# Mutations in a minibinder against a DinB-like protein

The target was a DinB-like domain-containing protein from Bacillales. Its binding site was mostly helical, bordered by strands and loops, and mixed hydrophobic patches with histidines and charged residues.

Target sequence: MAHHQNFITFIHSLKSFDENLLRKPIEDGKWSVIEIVGHFCPWDEFVLQHRIPYLLKGKSLPKGPSVDDLNTHSSLLARNEAVENTLEKCIGIREDLLSQLDQISDLNWMSELQINDANIAFYEYLKGLMEHDLHHIDQIKSTIKTGDYTS

Starting binder, 69 residues in three helices: MSAEEEIDEIVDEMKKDYVKLVKKIRKAKKKNGKSAKSEAKAAKEFILSDHGEPEEYDEFEKELEEALS

Here is the predicted structure of the unmutated complex.
Amino acid sequence: MAHHQNFITFIHSLKSFDENLLRKPIEDGKWSVIEIVGHFCPWDEFVLQHRIPYLLKGKSLPKGPSVDDLNTHSSLLARNEAVENTLEKCIGIREDLLSQLDQISDLNWMSELQINDANIAFYEYLKGLMEHDLHHIDQIKSTIKTGDYTS
Amino acid sequence: MSAEEEIDEIVDEMKKDYVKLVKKIRKAKKKNGKSAKSEAKAAKEFILSDHGEPEEYDEFEKELEEALS
Repeated sequence: MAHHQNFITFIHSLKSFDENLLRKPIEDGKWSVIEIVGHFCPWDEFVLQHRIPYLLKGKSLPKGPSVDDLNTHSSLLARNEAVENTLEKCIGIREDLLSQLDQISDLNWMSELQINDANIAFYEYLKGLMEHDLHHIDQIKSTIKTGDYTS
Repeated sequence: MSAEEEIDEIVDEMKKDYVKLVKKIRKAKKKNGKSAKSEAKAAKEFILSDHGEPEEYDEFEKELEEALS
């Protein structure tokens, strides 16, 4: 799926930028670039472990995790580890997810999924994941292009 | 090519792929006669419940589609 490959390429390209820029909050009181990257790690892992296998089997989906807990934990990890570690983890987990999604491409993308009390088409789920990625990629890109290089 | 120009090209490609998917979905929905609004709302609510992201997502699809149509 071209989207997820391009996502990986985008995250990899962030290695070319200064660490101080990646640790700068995108706006006062908000996450930094690297914290945004870090939050993909537990969410992609959740999708990989607790959404994709159940969707493939057509079974009821497990309850989603605590949003605040996952986001708080990933933010703390990103602030307390090397930028390279956060980038590499995001890339590696997304590569695993892409491999799983390639198996799903053999399914009818028009297939209906029971999610909570609603039936939705599989393509709507895939579209939603892409929208989440693009929203954050726009935030990261905007921060990088307006950032000052200070060393 | 600068690193900033490289990320611009990557992001532009991703946005074009997204718009192609949205157009493909709309064509398929018309062929199958499915209502788009309640299904799309349910899918959006499901993604937001898994990720807890800002409400500004509500306009994202429209803005990208208008920019790249």

All structures were computed, and every verdict on binding came from a prediction about the interface, not a measurement. The starting binder was the first running best. Mutations always refer to the binder, and target residues are marked as such.

## Trial 1: K15E, I47G, E61Q

With K15E, I47G and E61Q, the binder's predicted hold on the target was looser. In helix 2, I47 had rested against target Y125, G128 and L129, which glycine had no side chain to reach. E15 lost the salt bridge to target D138, Q61 traded a bridge to target K127 for a hydrogen bond to target E131, and the pose shifted. Any of these losses could have mattered.

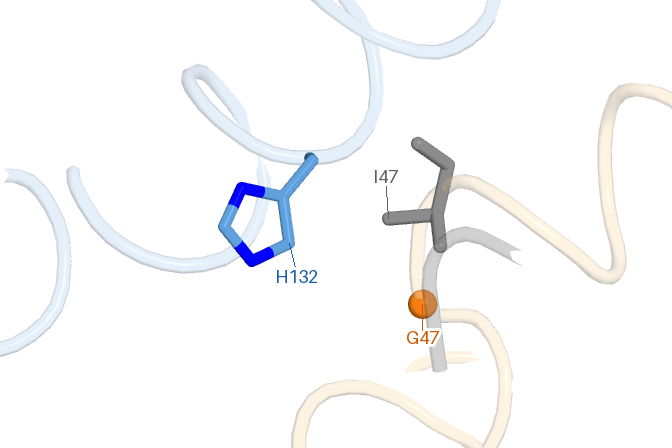
I47G near target H132, with the old binder laid onto the new pose, the old side chain gray, the new residue orange and the target blue. The close-ups each come from a single predicted structure, whose polar contacts are dashed; the text goes by what most predictions agree on, which may be fewer bonds.

## Trial 2: K15R, E39D, F60L

The K15R, E39D, F60L variant was predicted to be about as able to bind as the running best and was not kept. Arginine preserved the bridge to target D138. The shorter D39 lost its hydrogen bond to the backbone of target A121, and L60 reached only target L134. New packing between binder A42 and target I120 may have partly compensated.

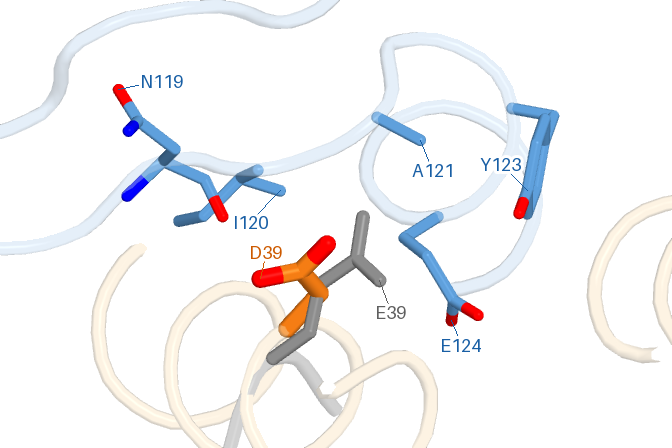
E39D beside target I120, A121 and E124.

## Trial 3: M14I, F46D

M14I with F46D left the predicted advantage with the running best. In helix 2, F46 had lain against target R51, L61, I115 and Y125. Aspartate kept only target R51, through a salt bridge, and probably suited this largely hydrophobic patch poorly. I14 also lost touch with target F7.

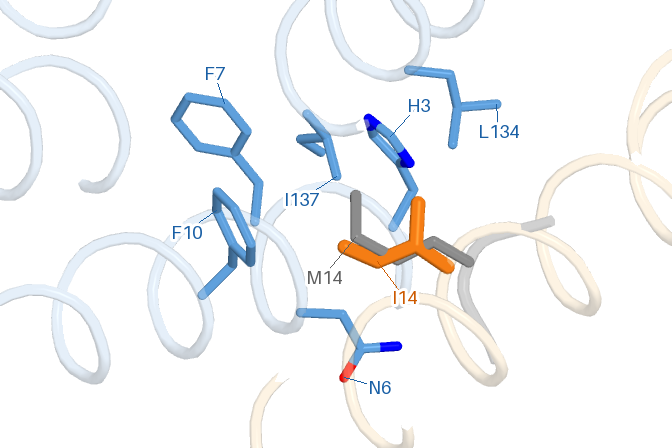
M14I among target N6, F7, L134 and I137.

## Trial 4: L21K, A40T, E53D

Relative to the running best, L21K, A40T and E53D gave a roughly equivalent predicted binder, which was not kept. K21 still leaned on target M130, and loop residue D53 preserved the hydrogen bonds to target H39, H132 and H136. Position 40 had little contact to lose.

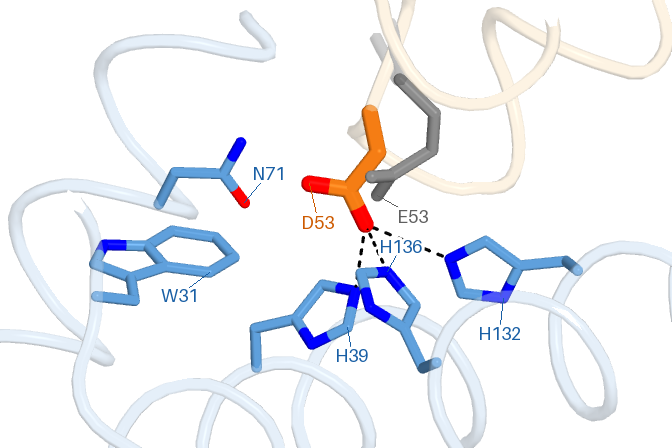
E53D with target H39, H132 and H136.

## Trial 5: V11Q, E56L, Y57R

After V11Q, E56L and Y57R, the modelled hold was far looser, and the binder could not be placed reliably. V11 in helix 1 had nestled among target F10, I137 and K141, while E56 and Y57 had met target H135. Burying a polar glutamine was one plausible cost.

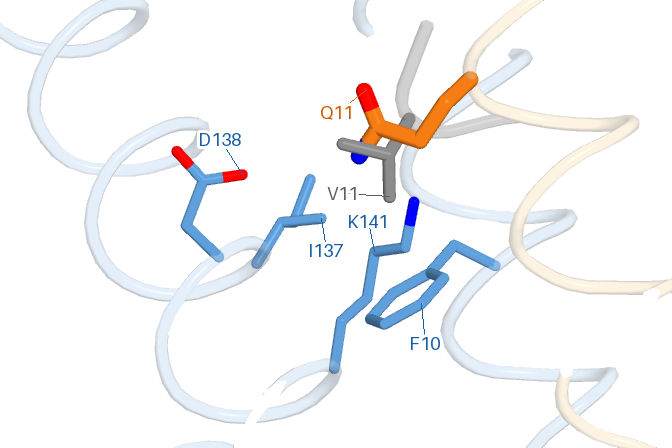
V11Q near target F10, I137 and K141.

## Trial 6: I7F, D50Y

The I7F, D50Y variant was expected to be far less able to bind, and its pose was uncertain. I7 had fitted among target F10, F17, K141 and I144, where a ring may have been too bulky. Tyrosine also removed the charge that had paired D50 with target R51.

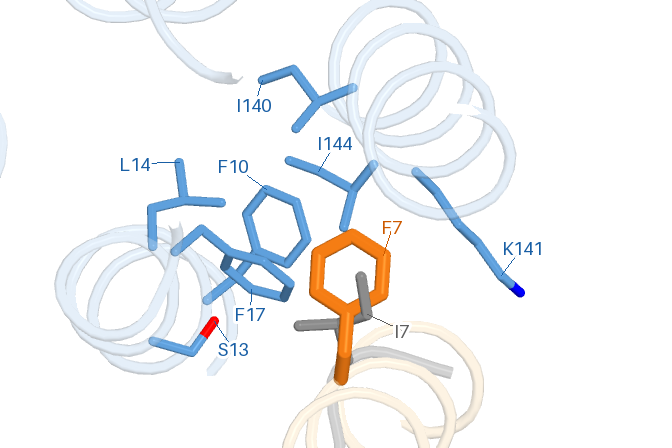
I7F among target F10, F17, K141 and I144.

## Trial 7: M14R, A28N

Against M14R with A28N, the running best had a large predicted advantage. No dependable pose emerged. M14 had sat among target N6, F7, L134 and I137, a mostly nonpolar pocket that probably disfavored a charge. A28, which had touched target M110, also became polar.

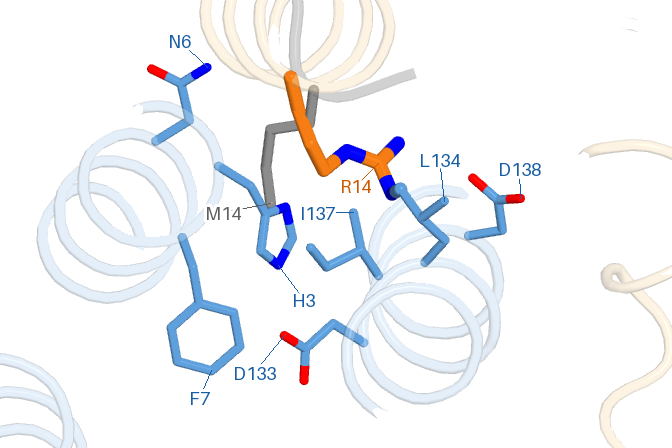
M14R near target F7, L134 and I137.

## Trial 8: A28V, E56G

Relative to the running best, A28V and E56G made a better predicted binder. Late in helix 1, valine kept alanine's contact with target M110 and also reached target Y123, plausibly filling spare hydrophobic space. G56 only grazed target H135, and binder E53 lost its hydrogen bonds to target H132 and H136. Neither mutation was tested alone, and both were carried forward.

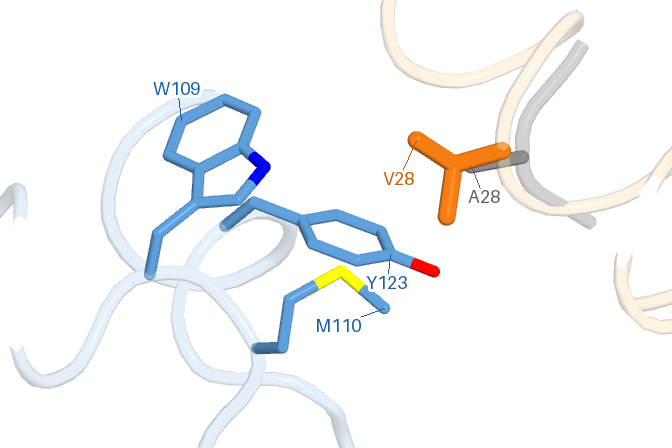
A28V beside target W109, M110 and Y123.

## Trial 9: K15E, G52A, F60Y

K15E, G52A and F60Y made the computed hold far looser. E15 turned a salt bridge with target D138 into a probably repulsive pairing of acids. Neither A52 in the loop nor Y60 in helix 3 made lasting contact, whereas F60 had covered target E131, L134 and H135.

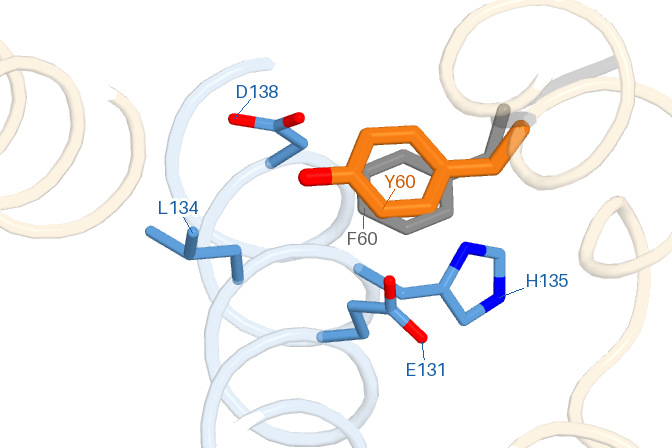
F60Y with target E131, L134, H135 and D138.

## Trial 10: M14E, I25F, E55N

The M14E, I25F, E55N variant was predicted to be far less able to bind and had no trustworthy pose. Each mutation offered a possible cause. E14 put a charge at a pocket-filling position, F25 added bulk where isoleucine had met target W109, Y123 and K127, and N55 removed the charge that had paired with target K30.

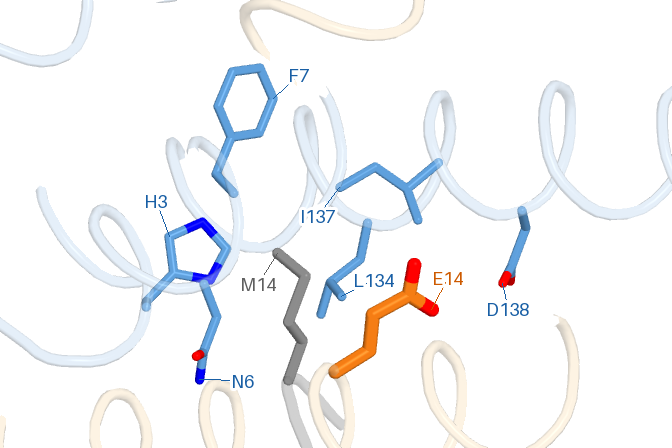
M14E near target F7, L134 and I137, with the variant laid onto the earlier design's pose.

## Trial 11: M14L, I47F, H51R

With M14L, I47F and H51R set against the running best, the predicted advantage went to the variant. L14 stayed hydrophobic, touching target H3, N6 and I137. F47 kept the contacts with target Y125, G128 and L129 and extended to target H132. Binder R51 remained against target W43 and added a hydrogen bond to target H132. The longer reach from helix 2 may have helped, and all three mutations were carried forward.

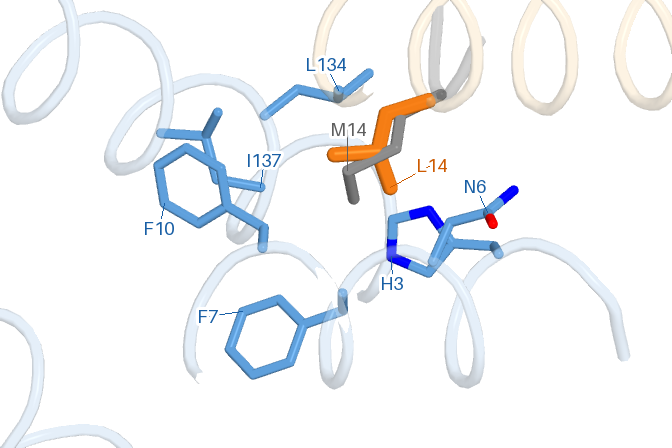
M14L among target H3, N6 and I137.

## Trial 12: A43G, R51Q, Y57H

Compared with the running best, A43G, R51Q and Y57H made a far poorer predicted binder. Q51 left target W43 and H132 for target W31, while H57 still met target H135. G43 lost the packing against target I120 and E124, and glycine may also have weakened helix 2.

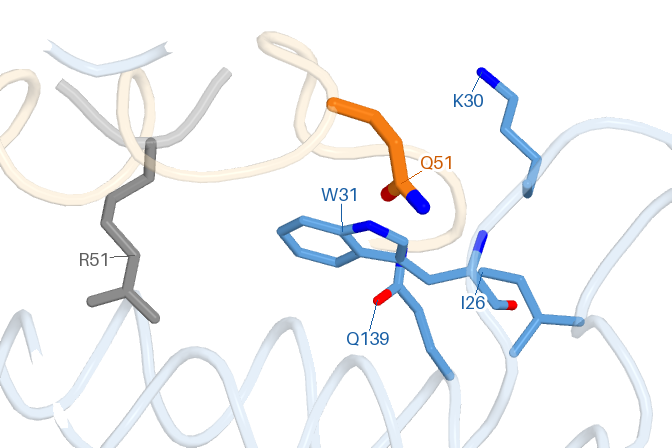
R51Q near target K30 and W31, with the old binder laid onto the new pose.

## Trial 13: D50Y, P54E

With D50Y and P54E, the predicted hold was far looser. Tyrosine gave up the salt bridge to target R51 and merely brushed target W43, while E54 lost proline's contact with target H135. Together with trial 6, this suggested that position 50 needed an acid, although D50Y never appeared alone.

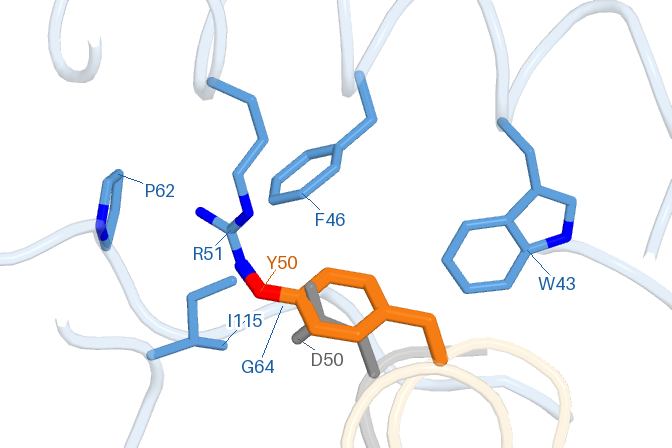
D50Y near target W43, F46 and R51.

## Trial 14: V11Y, F46M, F47Q

The V11Y, F46M, F47Q variant was modelled as less able to bind. Y11 formed a hydrogen bond to target D138, which lost its bridge to binder K15. M46 lost target L55 and L61 but gained target I120, and Q47 held only target G128. Thinner hydrophobic cover from helix 2 was a likely cost.

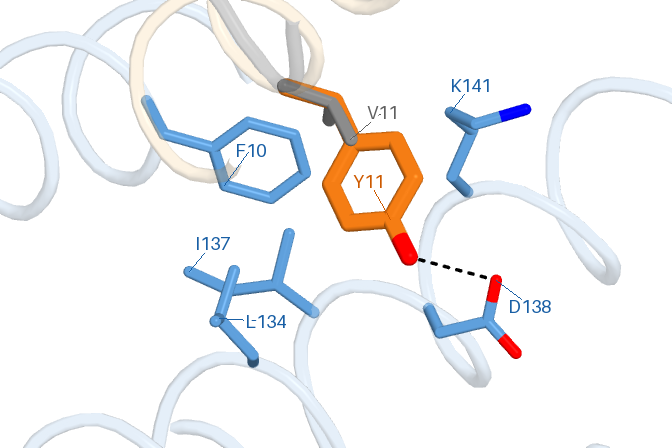
V11Y beside target I137, D138 and K141.

## Trial 15: K15W, R51L

K15W with R51L left a large computed advantage with the running best. W15 exchanged the bridge to target D138 for contact with target L134. L51 touched target W43 and H132 but could not supply arginine's hydrogen bond, suggesting that packing alone was a poor substitute there.

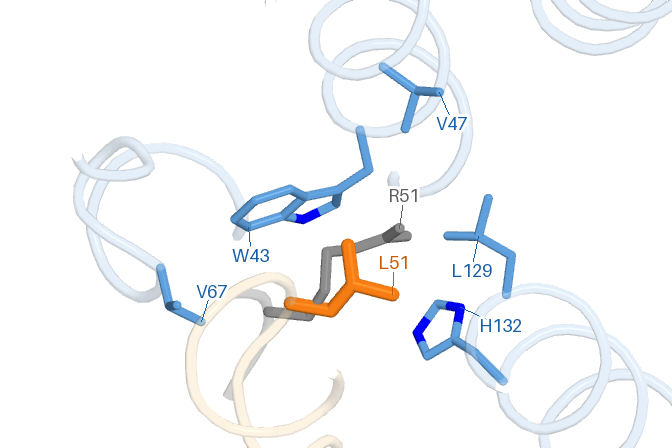
R51L with target W43 and H132.

## Trial 16: R51L, F60L

Relative to the running best, R51L and F60L made a far poorer predicted binder. L51 again lacked the hydrogen bond and now missed target W43, while L60 kept only target H135. Because F60L had been tolerated in trial 2, on a different background, suspicion fell mainly on R51L.

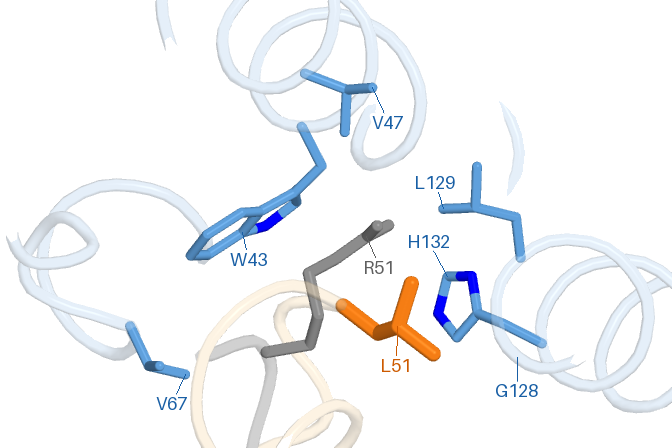
R51L near target W43, L129 and H132.

## Trial 17: K24V, F46M, F47M

After K24V, F46M and F47M, the expected hold was far looser. V24 still met target W109, and the methionines kept most of the rings' partners, losing target L61 and H132. Binder E39 also lost its bond to target A121. The contacts did not fully explain so large a drop, though flexible chains may have fitted less snugly than flat rings.

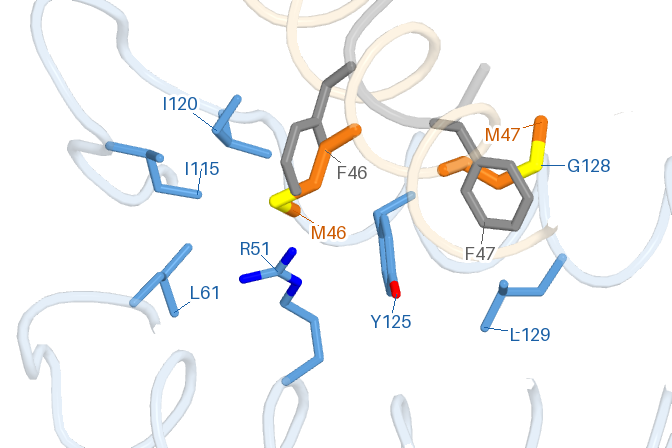
F46M and F47M beside target L61, I115, Y125 and L129.

## Trial 18: I7V, L14N, F60M

The I7V, L14N, F60M variant was predicted to be far less able to bind, and its placement was unresolved. Asparagine made position 14 polar where leucine had met target I137. Shrinking I7, which had faced target F10 and F17, and removing the F60 ring may have compounded the loss.

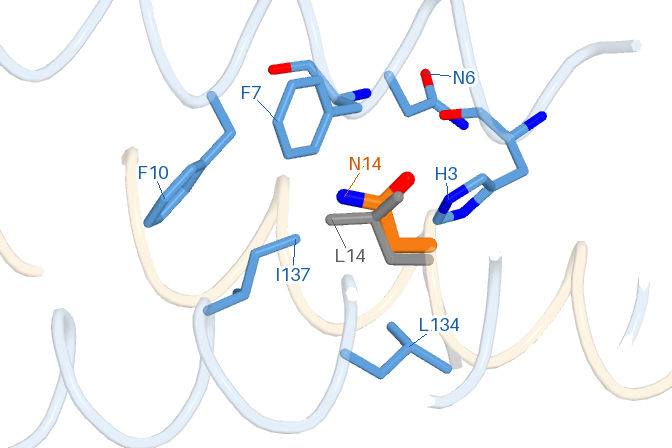
L14N near target H3, N6 and I137.

## Trial 19: K15I, D50E, F60Y

With K15I, D50E and F60Y set against the running best, the variant had the predicted advantage, and all three were kept. I15 traded the bridge to target D138 for hydrophobic contact with target L134. E50 preserved the bridge to target R51, and Y60 lay against target L134, H135 and D138. F60Y had also appeared in trial 9, so its effect probably depended on the surrounding residues.

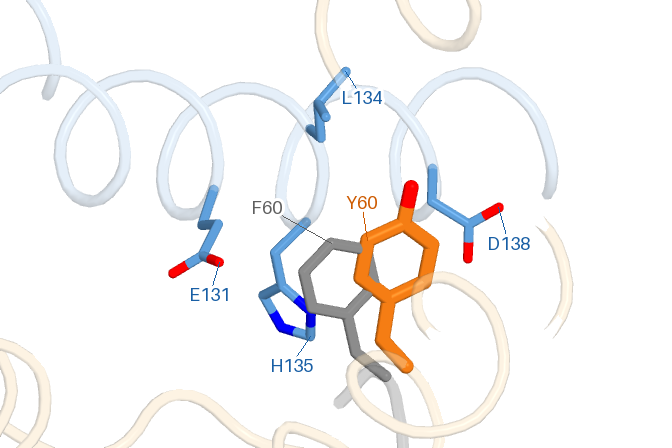
F60Y beside target L134, H135 and D138.

## The final design

The best design came from trial 19 and was predicted to bind far better than the start, with a confidently modelled interface. It carried M14L, K15I, A28V, I47F, D50E, H51R, E56G and F60Y.

Final sequence: MSAEEEIDEIVDELIKDYVKLVKKIRKVKKKNGKSAKSEAKAAKEFFLSERGEPEGYDEYEKELEEALS

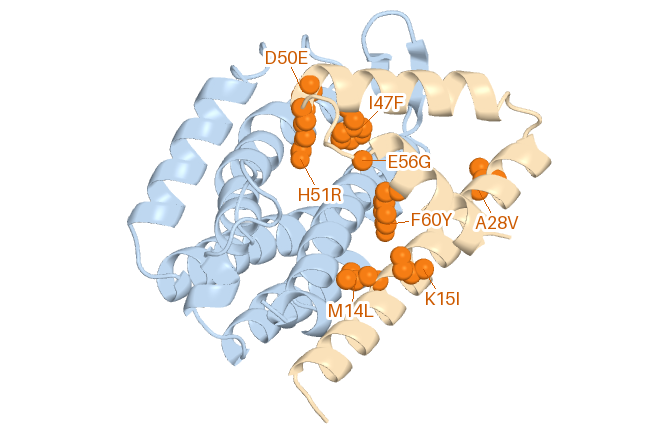
The final complex, with the target pale blue, the binder pale orange and the side chains that differ from the start as orange spheres.

## What the predictions favored

Because mutations came in groups, these preferences were inferences. Along helix 1, the predictions favored aliphatic side chains: I7 and V11 against target F10, L14 against target I137, and V28 against target M110. Position 15 could do without its salt bridge, but both variants with glutamate there fared worse.

On helix 2, they favored phenylalanines at 46 and 47 over the hydrophobic patch around target Y125, an acid at 50 facing target R51, and arginine at 51 to rest on target W43 and hydrogen-bond to target H132. In helix 3, the best designs kept an aromatic ring at 60 against target L134 and H135.

The changes to avoid, by these predictions, were charged or polar residues at 14, glutamine at 11, a ring at 7, glycine at 43 or 47, loss of the rings at 46 and 47, tyrosine at 50, and leucine or glutamine at 51.